Side-chain choices for a nanobody against ketosteroid isomerase

A binder at this site on bacterial ketosteroid isomerase faces a mixed chemical problem: hydrophobic helix side chains lie beside loops with exposed polar backbone. Burying the former is favorable, whereas burying the latter costs energy unless new hydrogen bonds replace those made with water. All structures and binding outcomes here were predicted by a model, and none was measured.

Target sequence: MVQKTELVHTFYAALAKGDFEAVGALLADNLVWHQPGHGVLSGVYSGKENVFAHLGKMAELSNGTFAIDQIDYITDNGNLVVAAVGFAVSAGERSIAMKGVDLFRFEGQYIQEVWLFSEKIDEEDRFWTLLSQN

Starting nanobody: EVQLVESGGGLVQPGGSLRLSCAASGFLFGLFNMAWYRQAPGKGRELVAGIGVSPSTNYADSVKGRFTISRDNAKNTLYLQMNSLRPEDTAVYYCAARSPFGGVDEDNYQYWGQGTLVTVSS

Predicted structure:
Amino acid sequence: MVQKTELVHTFYAALAKGDFEAVGALLADNLVWHQPGHGVLSGVYSGKENVFAHLGKMAELSNGTFAIDQIDYITDNGNLVVAAVGFAVSAGERSIAMKGVDLFRFEGQYIQEVWLFSEKIDEEDRFWTLLSQN
Amino acid sequence: EVQLVESGGGLVQPGGSLRLSCAASGFLFGLFNMAWYRQAPGKGRELVAGIGVSPSTNYADSVKGRFTISRDNAKNTLYLQMNSLRPEDTAVYYCAARSPFGGVDEDNYQYWGQGTLVTVSS
């Protein structure tokens, strides 16, 4: 049995390497993913297939430049894990960087629900909208 | 297992053309930024051309107008069309892949092929 905070570290490392098989191994088949804000990527994605499609669209819009470039801390309370992070995107002659919080709810050793929070959500919404208008 | 396998290298006369291919497997090719690098004898490895997911392209100044990078996501294949070849283009050419979530650093490539030799000589 692996500590849930370690599973979240593994999730970020796998994502950074583009190891989507390893990412998928951490996700429940019926997980729910909450993308914050009111932008083109914002909303609720149910099921592993829809979450991967969402991540693919994010990679496409960002021209593969999205990164969580800072992990301030990862901590837990029972089956909930919180990661305080920083992220950045540089695409289409535009860039953003800001802090965020990722909340993971586990069932057993699998991520069952995810909520992402962004420090400057209006700025992020505008950024993604502008990239989608290419 | 991630694999990148280059092909299409060979001996060609100055002014000639070659097309390099890089067959990719073991990852979601369409989501990765891809590049060609080259290493001439006795020199360091240098970027030749890159192609993004969107797909934007960039080229080293020394090859602009002569080389064209492209990708076919349906075939998981990266290409480099090399025209108007010169002796200074002689090098081993490497295919490289960078994760879409690995950061904004364009030079941070995690996966590399074994290379294919291009020799340009009379």

Numbering is sequential along each chain and follows no antibody scheme. Mutations always belong to the binder, and each variant was compared with the reference, the best design so far.

1. In p.Gly30Asn+p.Ser54Gly+p.Pro55Gly, only the serine had made steady contact, packing against and hydrogen-bonding to target Asn63. The variant gave a predicted affinity gain and became the reference. Both new glycines bonded to target Asn63 through their backbones. A more flexible CDR2 may have fitted better, although no mutation was tested alone.

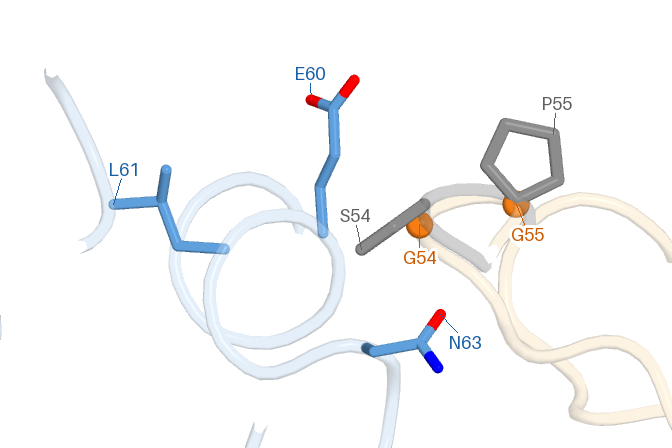
Mutations p.Ser54Gly+p.Pro55Gly beside target Glu60, Leu61 and Asn63, with old side chains gray, new ones orange and target residues blue. Here and below, any dashes link polar atoms that lie close in one sampled model; the text follows the consensus of the predictions, so the two can differ.

2. In p.Leu31Glu+p.Asn33Gln, the leucine had rested on target Phe20 and Gly56, and the asparagine had bonded to the backbone of target Gly64. With these mutations, the binder was predicted to grip far worse. No reliable pose emerged. Placing a charge against an aromatic ring was one plausible cost.

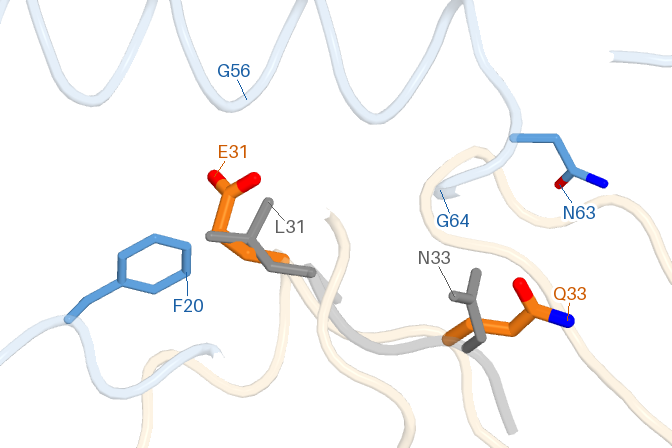
Mutations p.Leu31Glu+p.Asn33Gln beside target Phe20, Gly56, Asn63 and Gly64.

3. Before p.Val53Ala+p.Gly54Asn+p.Phe101Trp, the valine had touched target Ala59, Glu60 and Gly64, the glycine had bonded to target Asn63, and the phenylalanine had sat among target Leu15, Phe20, Leu55, Ala59 and Phe66. Once these changes were made, binding was expected to be poorer. Tryptophan occupied much the same pocket, but alanine only grazed the target, and both CDR2 positions lost their backbone bonds to target Asn63. The cost may therefore have arisen partly in CDR2.

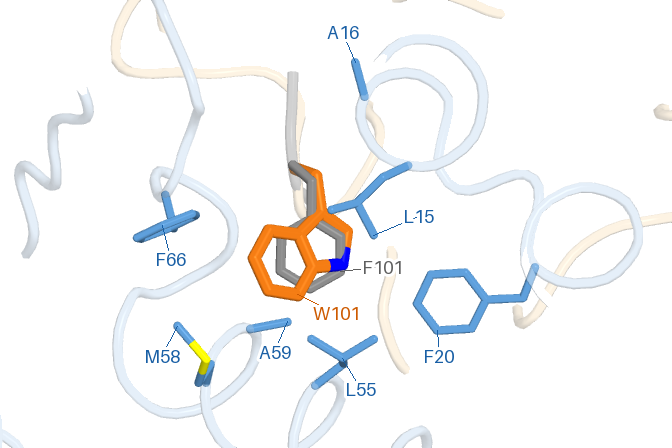
Mutation p.Phe101Trp among target Leu15, Phe20, Leu55, Met58 and Phe66.

4. Variant p.Asn33Thr+p.Val53Ile replaced the asparagine bonded to target Gly64 and the valine lying against target Ala59, Glu60 and Gly64. Carrying both, the binder was predicted to bind like the reference, which was retained. Isoleucine packed similarly, while threonine made little contact. Binder residues 54 to 56 lost backbone bonds to target Asn63, but binder Arg98 gained bonds to that loop, perhaps compensating.

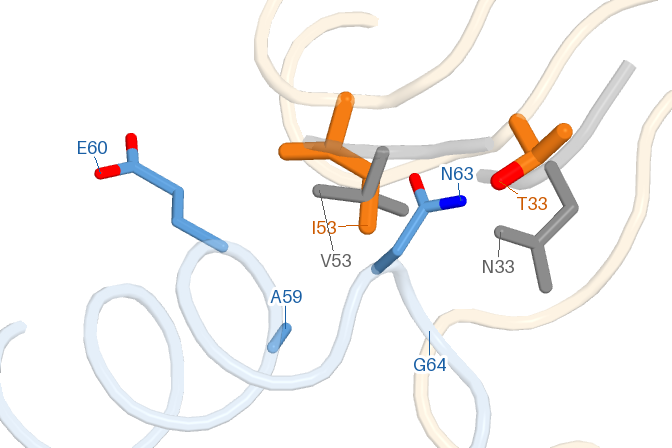
Mutations p.Asn33Thr+p.Val53Ile beside target Ala59, Glu60, Asn63 and Gly64.

5. In p.Leu31Met+p.Pro100Ala, the leucine had touched target Phe20 and Gly56, while the proline had met target Phe20, Ala59 and Gly64 and shared a backbone bond with target Phe66. The result was a large predicted affinity gain and a new reference. Methionine kept leucine's contacts and also reached target Phe52 and Leu55. Alanine gave up only the contact with target Phe20. The longer, flexible methionine probably covered the hydrophobic patch more fully, possibly using room freed by alanine.

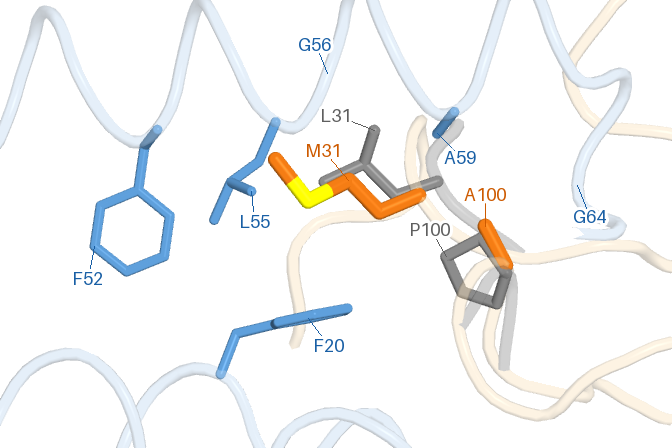
Mutations p.Leu31Met+p.Pro100Ala beside target Phe20, Phe52, Leu55 and Ala59.

6. Before p.Ser56Thr+p.Phe101Thr, the serine had only brushed target Asn63, whereas the phenylalanine had filled the pocket of target Leu15, Phe20, Leu55, Met58, Ala59 and Phe66. With this pair, the modelled grip was far worse. The binder could not be placed with confidence, plausibly because small, polar threonine could not stand in for a buried ring.

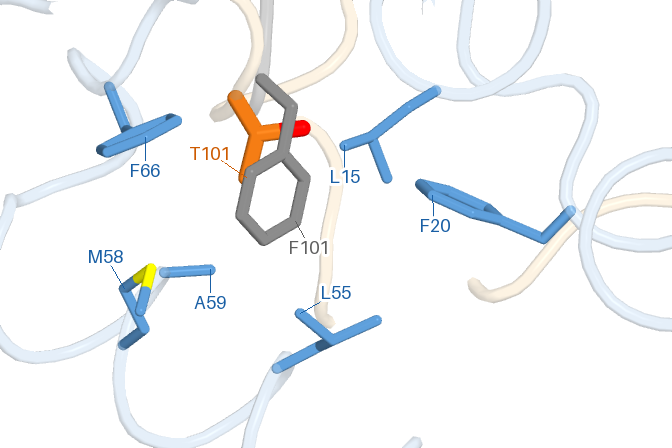
Mutation p.Phe101Thr, laid onto the earlier design's pose, among target Leu15, Phe20, Leu55 and Phe66.

7. Variant p.Ser99Phe+p.Phe101Ala changed the same pocket residue and a serine that had touched target Lys17 and bonded to the backbone of target Leu15 and Gly18. After these changes, binding was expected to be far poorer. No dependable pose remained. A ring two positions earlier apparently could not make up for losing both the original ring and the hydroxyl.

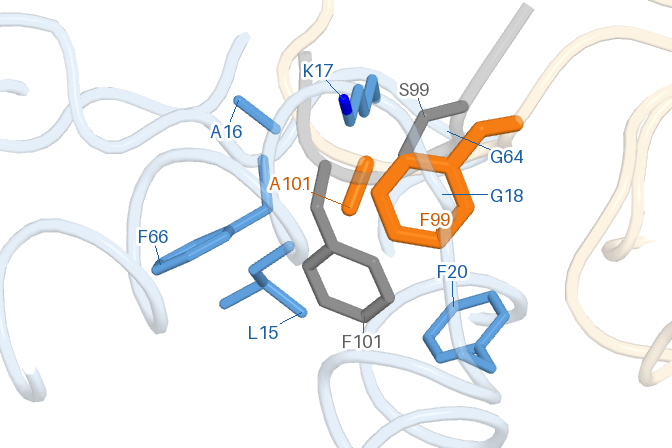
Mutations p.Ser99Phe+p.Phe101Ala beside target Leu15, Lys17, Gly18, Phe20 and Phe66.

8. In p.Gly52Tyr+p.Ser56Thr+p.Ala100Thr, the glycine and serine had skimmed target Asn63, and the alanine had touched target Ala59 and Gly64 while bonding to target Phe66. Carrying all three, the binder was predicted to bind far worse than the reference. Tyrosine packed against target Asn63 and Thr65, and binder Thr56 bonded to that asparagine, but binder residues 100 and 103 lost their backbone bonds to target Phe66. Branching at position 100 may have displaced CDR3.

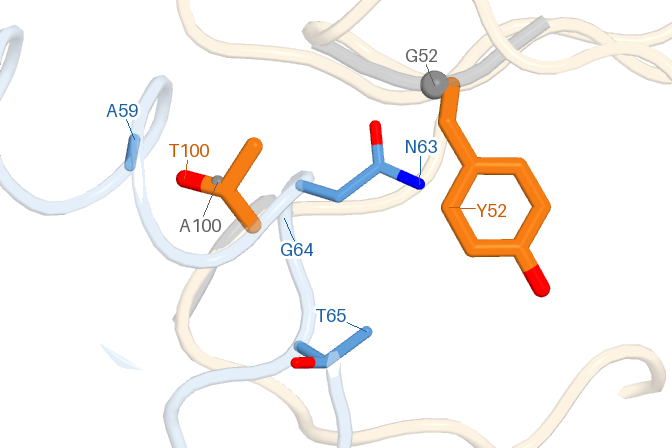
Mutations p.Gly52Tyr+p.Ala100Thr beside target Ala59, Asn63, Gly64 and Thr65.

9. Before p.Phe32Tyr+p.Gly102Ile, the phenylalanine had lain against target Gly18 and Phe20, and the glycine had paired its backbone with target Phe66. The variant brought a large predicted affinity loss. Its placement was uncertain. Either a buried hydroxyl or a branched residue restricting the CDR3 backbone could have been responsible.

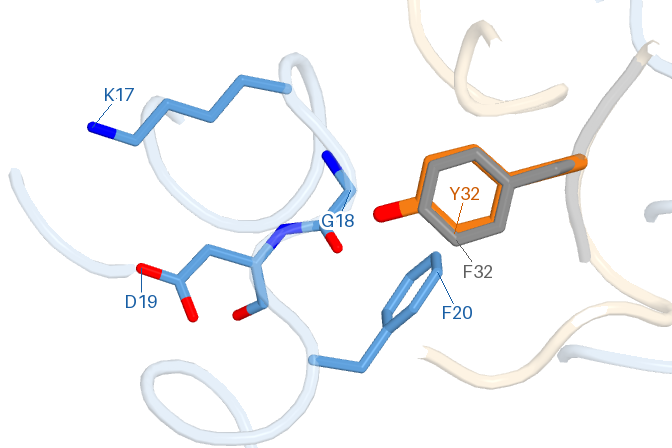
Mutation p.Phe32Tyr, laid onto the earlier design's pose, beside target Lys17, Gly18, Asp19 and Phe20.

10. Variant p.Gly52Ile+p.Ser56Asp+p.Gly102Tyr replaced two residues in light contact with target Asn63 and a glycine bonded to target Phe66. With these mutations, the computed grip was far worse. No convincing complex formed in the model. Exchanging two glycines for bulky residues may have distorted the loops, though the added charge could also have mattered.

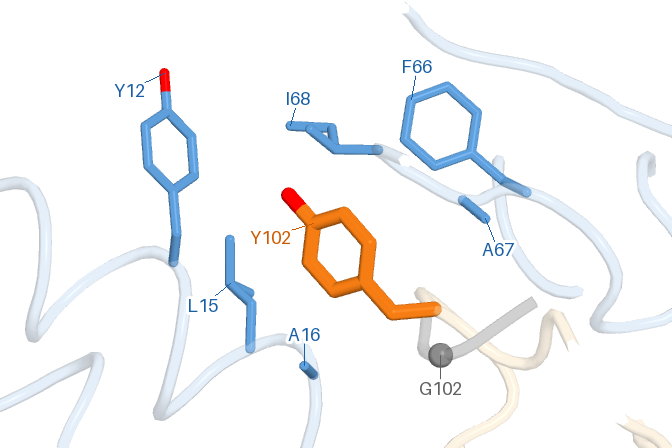
Mutation p.Gly102Tyr beside target Tyr12, Leu15, Ala16, Phe66 and Ile68.

11. In p.Ala100Tyr+p.Tyr111Phe, the alanine had nestled against target Ala59 and Gly64, and the tyrosine had bonded to the backbone of target Lys17. Once both were changed, binding was expected to be far poorer. The pose was unresolved. As in variant 8, crowding at position 100 seemed likely, here perhaps compounded by the missing hydroxyl at 111.

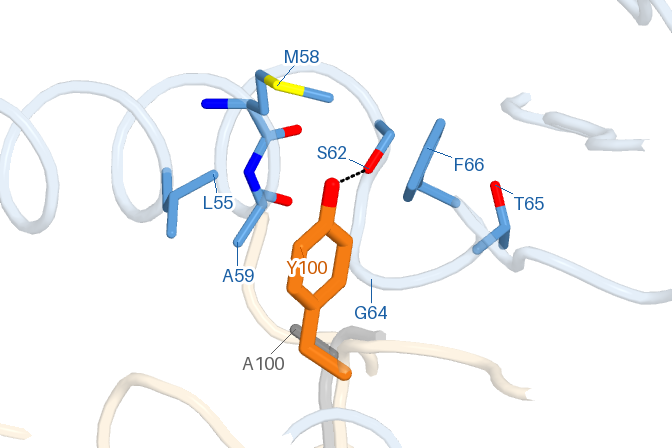
Mutation p.Ala100Tyr beside target Met58, Ala59, Gly64 and Phe66.

12. Before p.Leu28Phe+p.Ser99Ala+p.Phe101Ile, the leucine had touched target Phe20 and Phe52, the serine had bonded to target Leu15 and Gly18, and the phenylalanine had occupied the pocket. Carrying this set, the binder was predicted to bind far worse than the reference. No trustworthy pose was found. Hydrophobicity alone was apparently insufficient, as isoleucine lacks a ring's shape and alanine a hydroxyl.

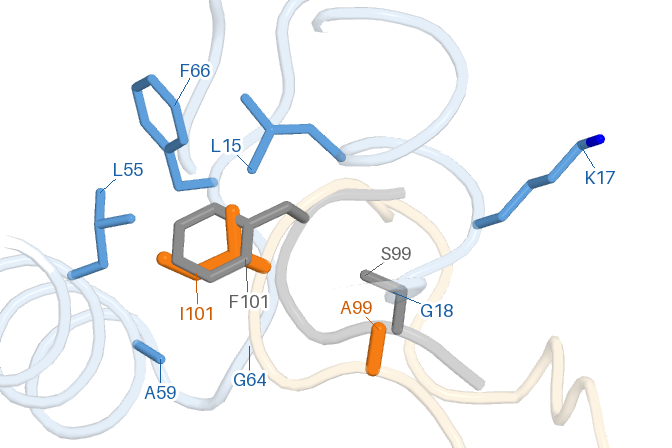
Mutations p.Ser99Ala+p.Phe101Ile beside target Leu15, Gly18, Leu55 and Phe66.

13. In p.Gly52Ala+p.Gly102Leu+p.Gly103Ser, the first glycine had grazed target Asn63, and the others had shared backbone bonds with target Phe66. The variant showed a predicted affinity loss. Leucine kept its bond, added another to target Ile68 and packed against target Thr65 and Ala67. However, binder Ser103 and Ala100 lost their bonds to target Phe66, suggesting that CDR3 accommodated the new side chains by shifting unfavorably.

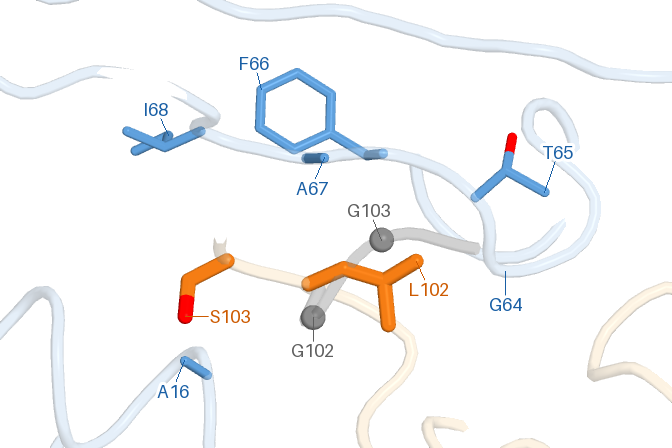
Mutations p.Gly102Leu+p.Gly103Ser beside target Thr65, Phe66, Ala67 and Ile68.

14. Variant p.Val53Lys+p.Val104Asn altered one valine resting on target Ala59, Glu60 and Gly64 and another on target Thr65. With both mutations, the binder was predicted to grip far worse. Most of that packing persisted, but lysine formed no salt bridge with target Glu60, and binder Ala100 lost its hold on target Ala59 and Phe66. The polar replacements may have shed water without adequate compensation.

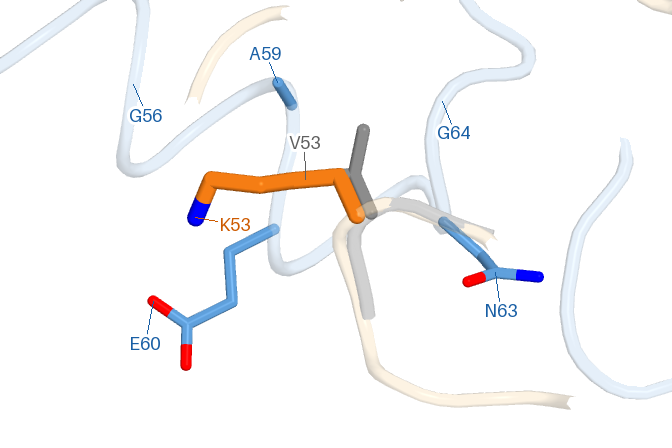
Mutation p.Val53Lys beside target Ala59, Glu60, Asn63 and Gly64.

15. In p.Asn30Arg+p.Val53Ile, the asparagine had made no lasting contact, and the valine had touched target Ala59, Glu60 and Gly64. After these changes, binding was expected to be far poorer. Arginine found no steady partner, and isoleucine still met target Ala59 and Glu60. Binder Leu28 and Met31 lost contact with target Phe52, and the methionine also with target Leu55. Since isoleucine was tolerated in variant 4, arginine may have disturbed CDR1, though the contacts did not reveal how.

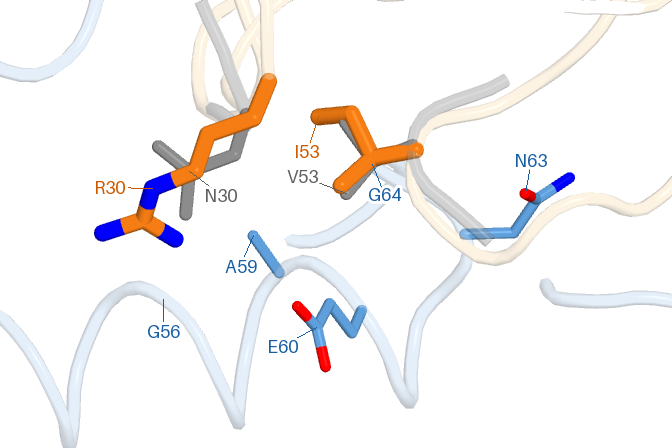
Mutations p.Asn30Arg+p.Val53Ile with target Gly56, Ala59, Glu60 and Asn63.

The best design overall was variant 5, which carried p.Gly30Asn+p.Leu31Met+p.Ser54Gly+p.Pro55Gly+p.Pro100Ala relative to the start. Its predicted binding was far better than the starting nanobody's, and its interface was modelled confidently.

Final sequence: EVQLVESGGGLVQPGGSLRLSCAASGFLFNMFNMAWYRQAPGKGRELVAGIGVGGSTNYADSVKGRFTISRDNAKNTLYLQMNSLRPEDTAVYYCAARSAFGGVDEDNYQYWGQGTLVTVSS

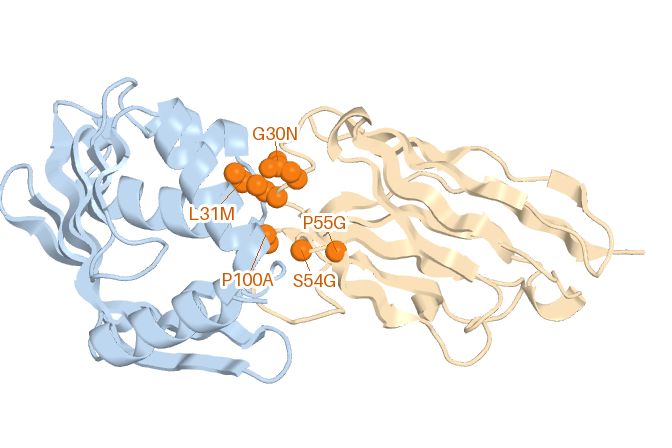
The whole final complex, with the target pale blue, the binder pale orange and side chains that differ from the start as orange spheres.

For this target, the predictions favored a hydrophobic core bordered by hydrogen bonds to backbone. The core used binder Phe101 in the pocket between target Leu15, Phe20, Leu55 and Phe66, with binder Leu28, flexible Met31 and Phe32 gathered around target Phe20. At the border, binder Ser99 and Tyr111 offered hydroxyls to the backbone around target Lys17, while binder Asn33 and Gly54 held the loop at target Asn63 and Gly64. A small binder Ala100 and glycines at 102 and 103 suited backbone pairing with target Phe66, and medium aliphatic side chains suited binder positions 53 and 104.

The predictions disfavored replacing binder Phe101, adding bulk at 52, 100, 102 or 103, and introducing charge at 30, 31 or 53. Because every variant combined mutations, each of these positional preferences remains an inference.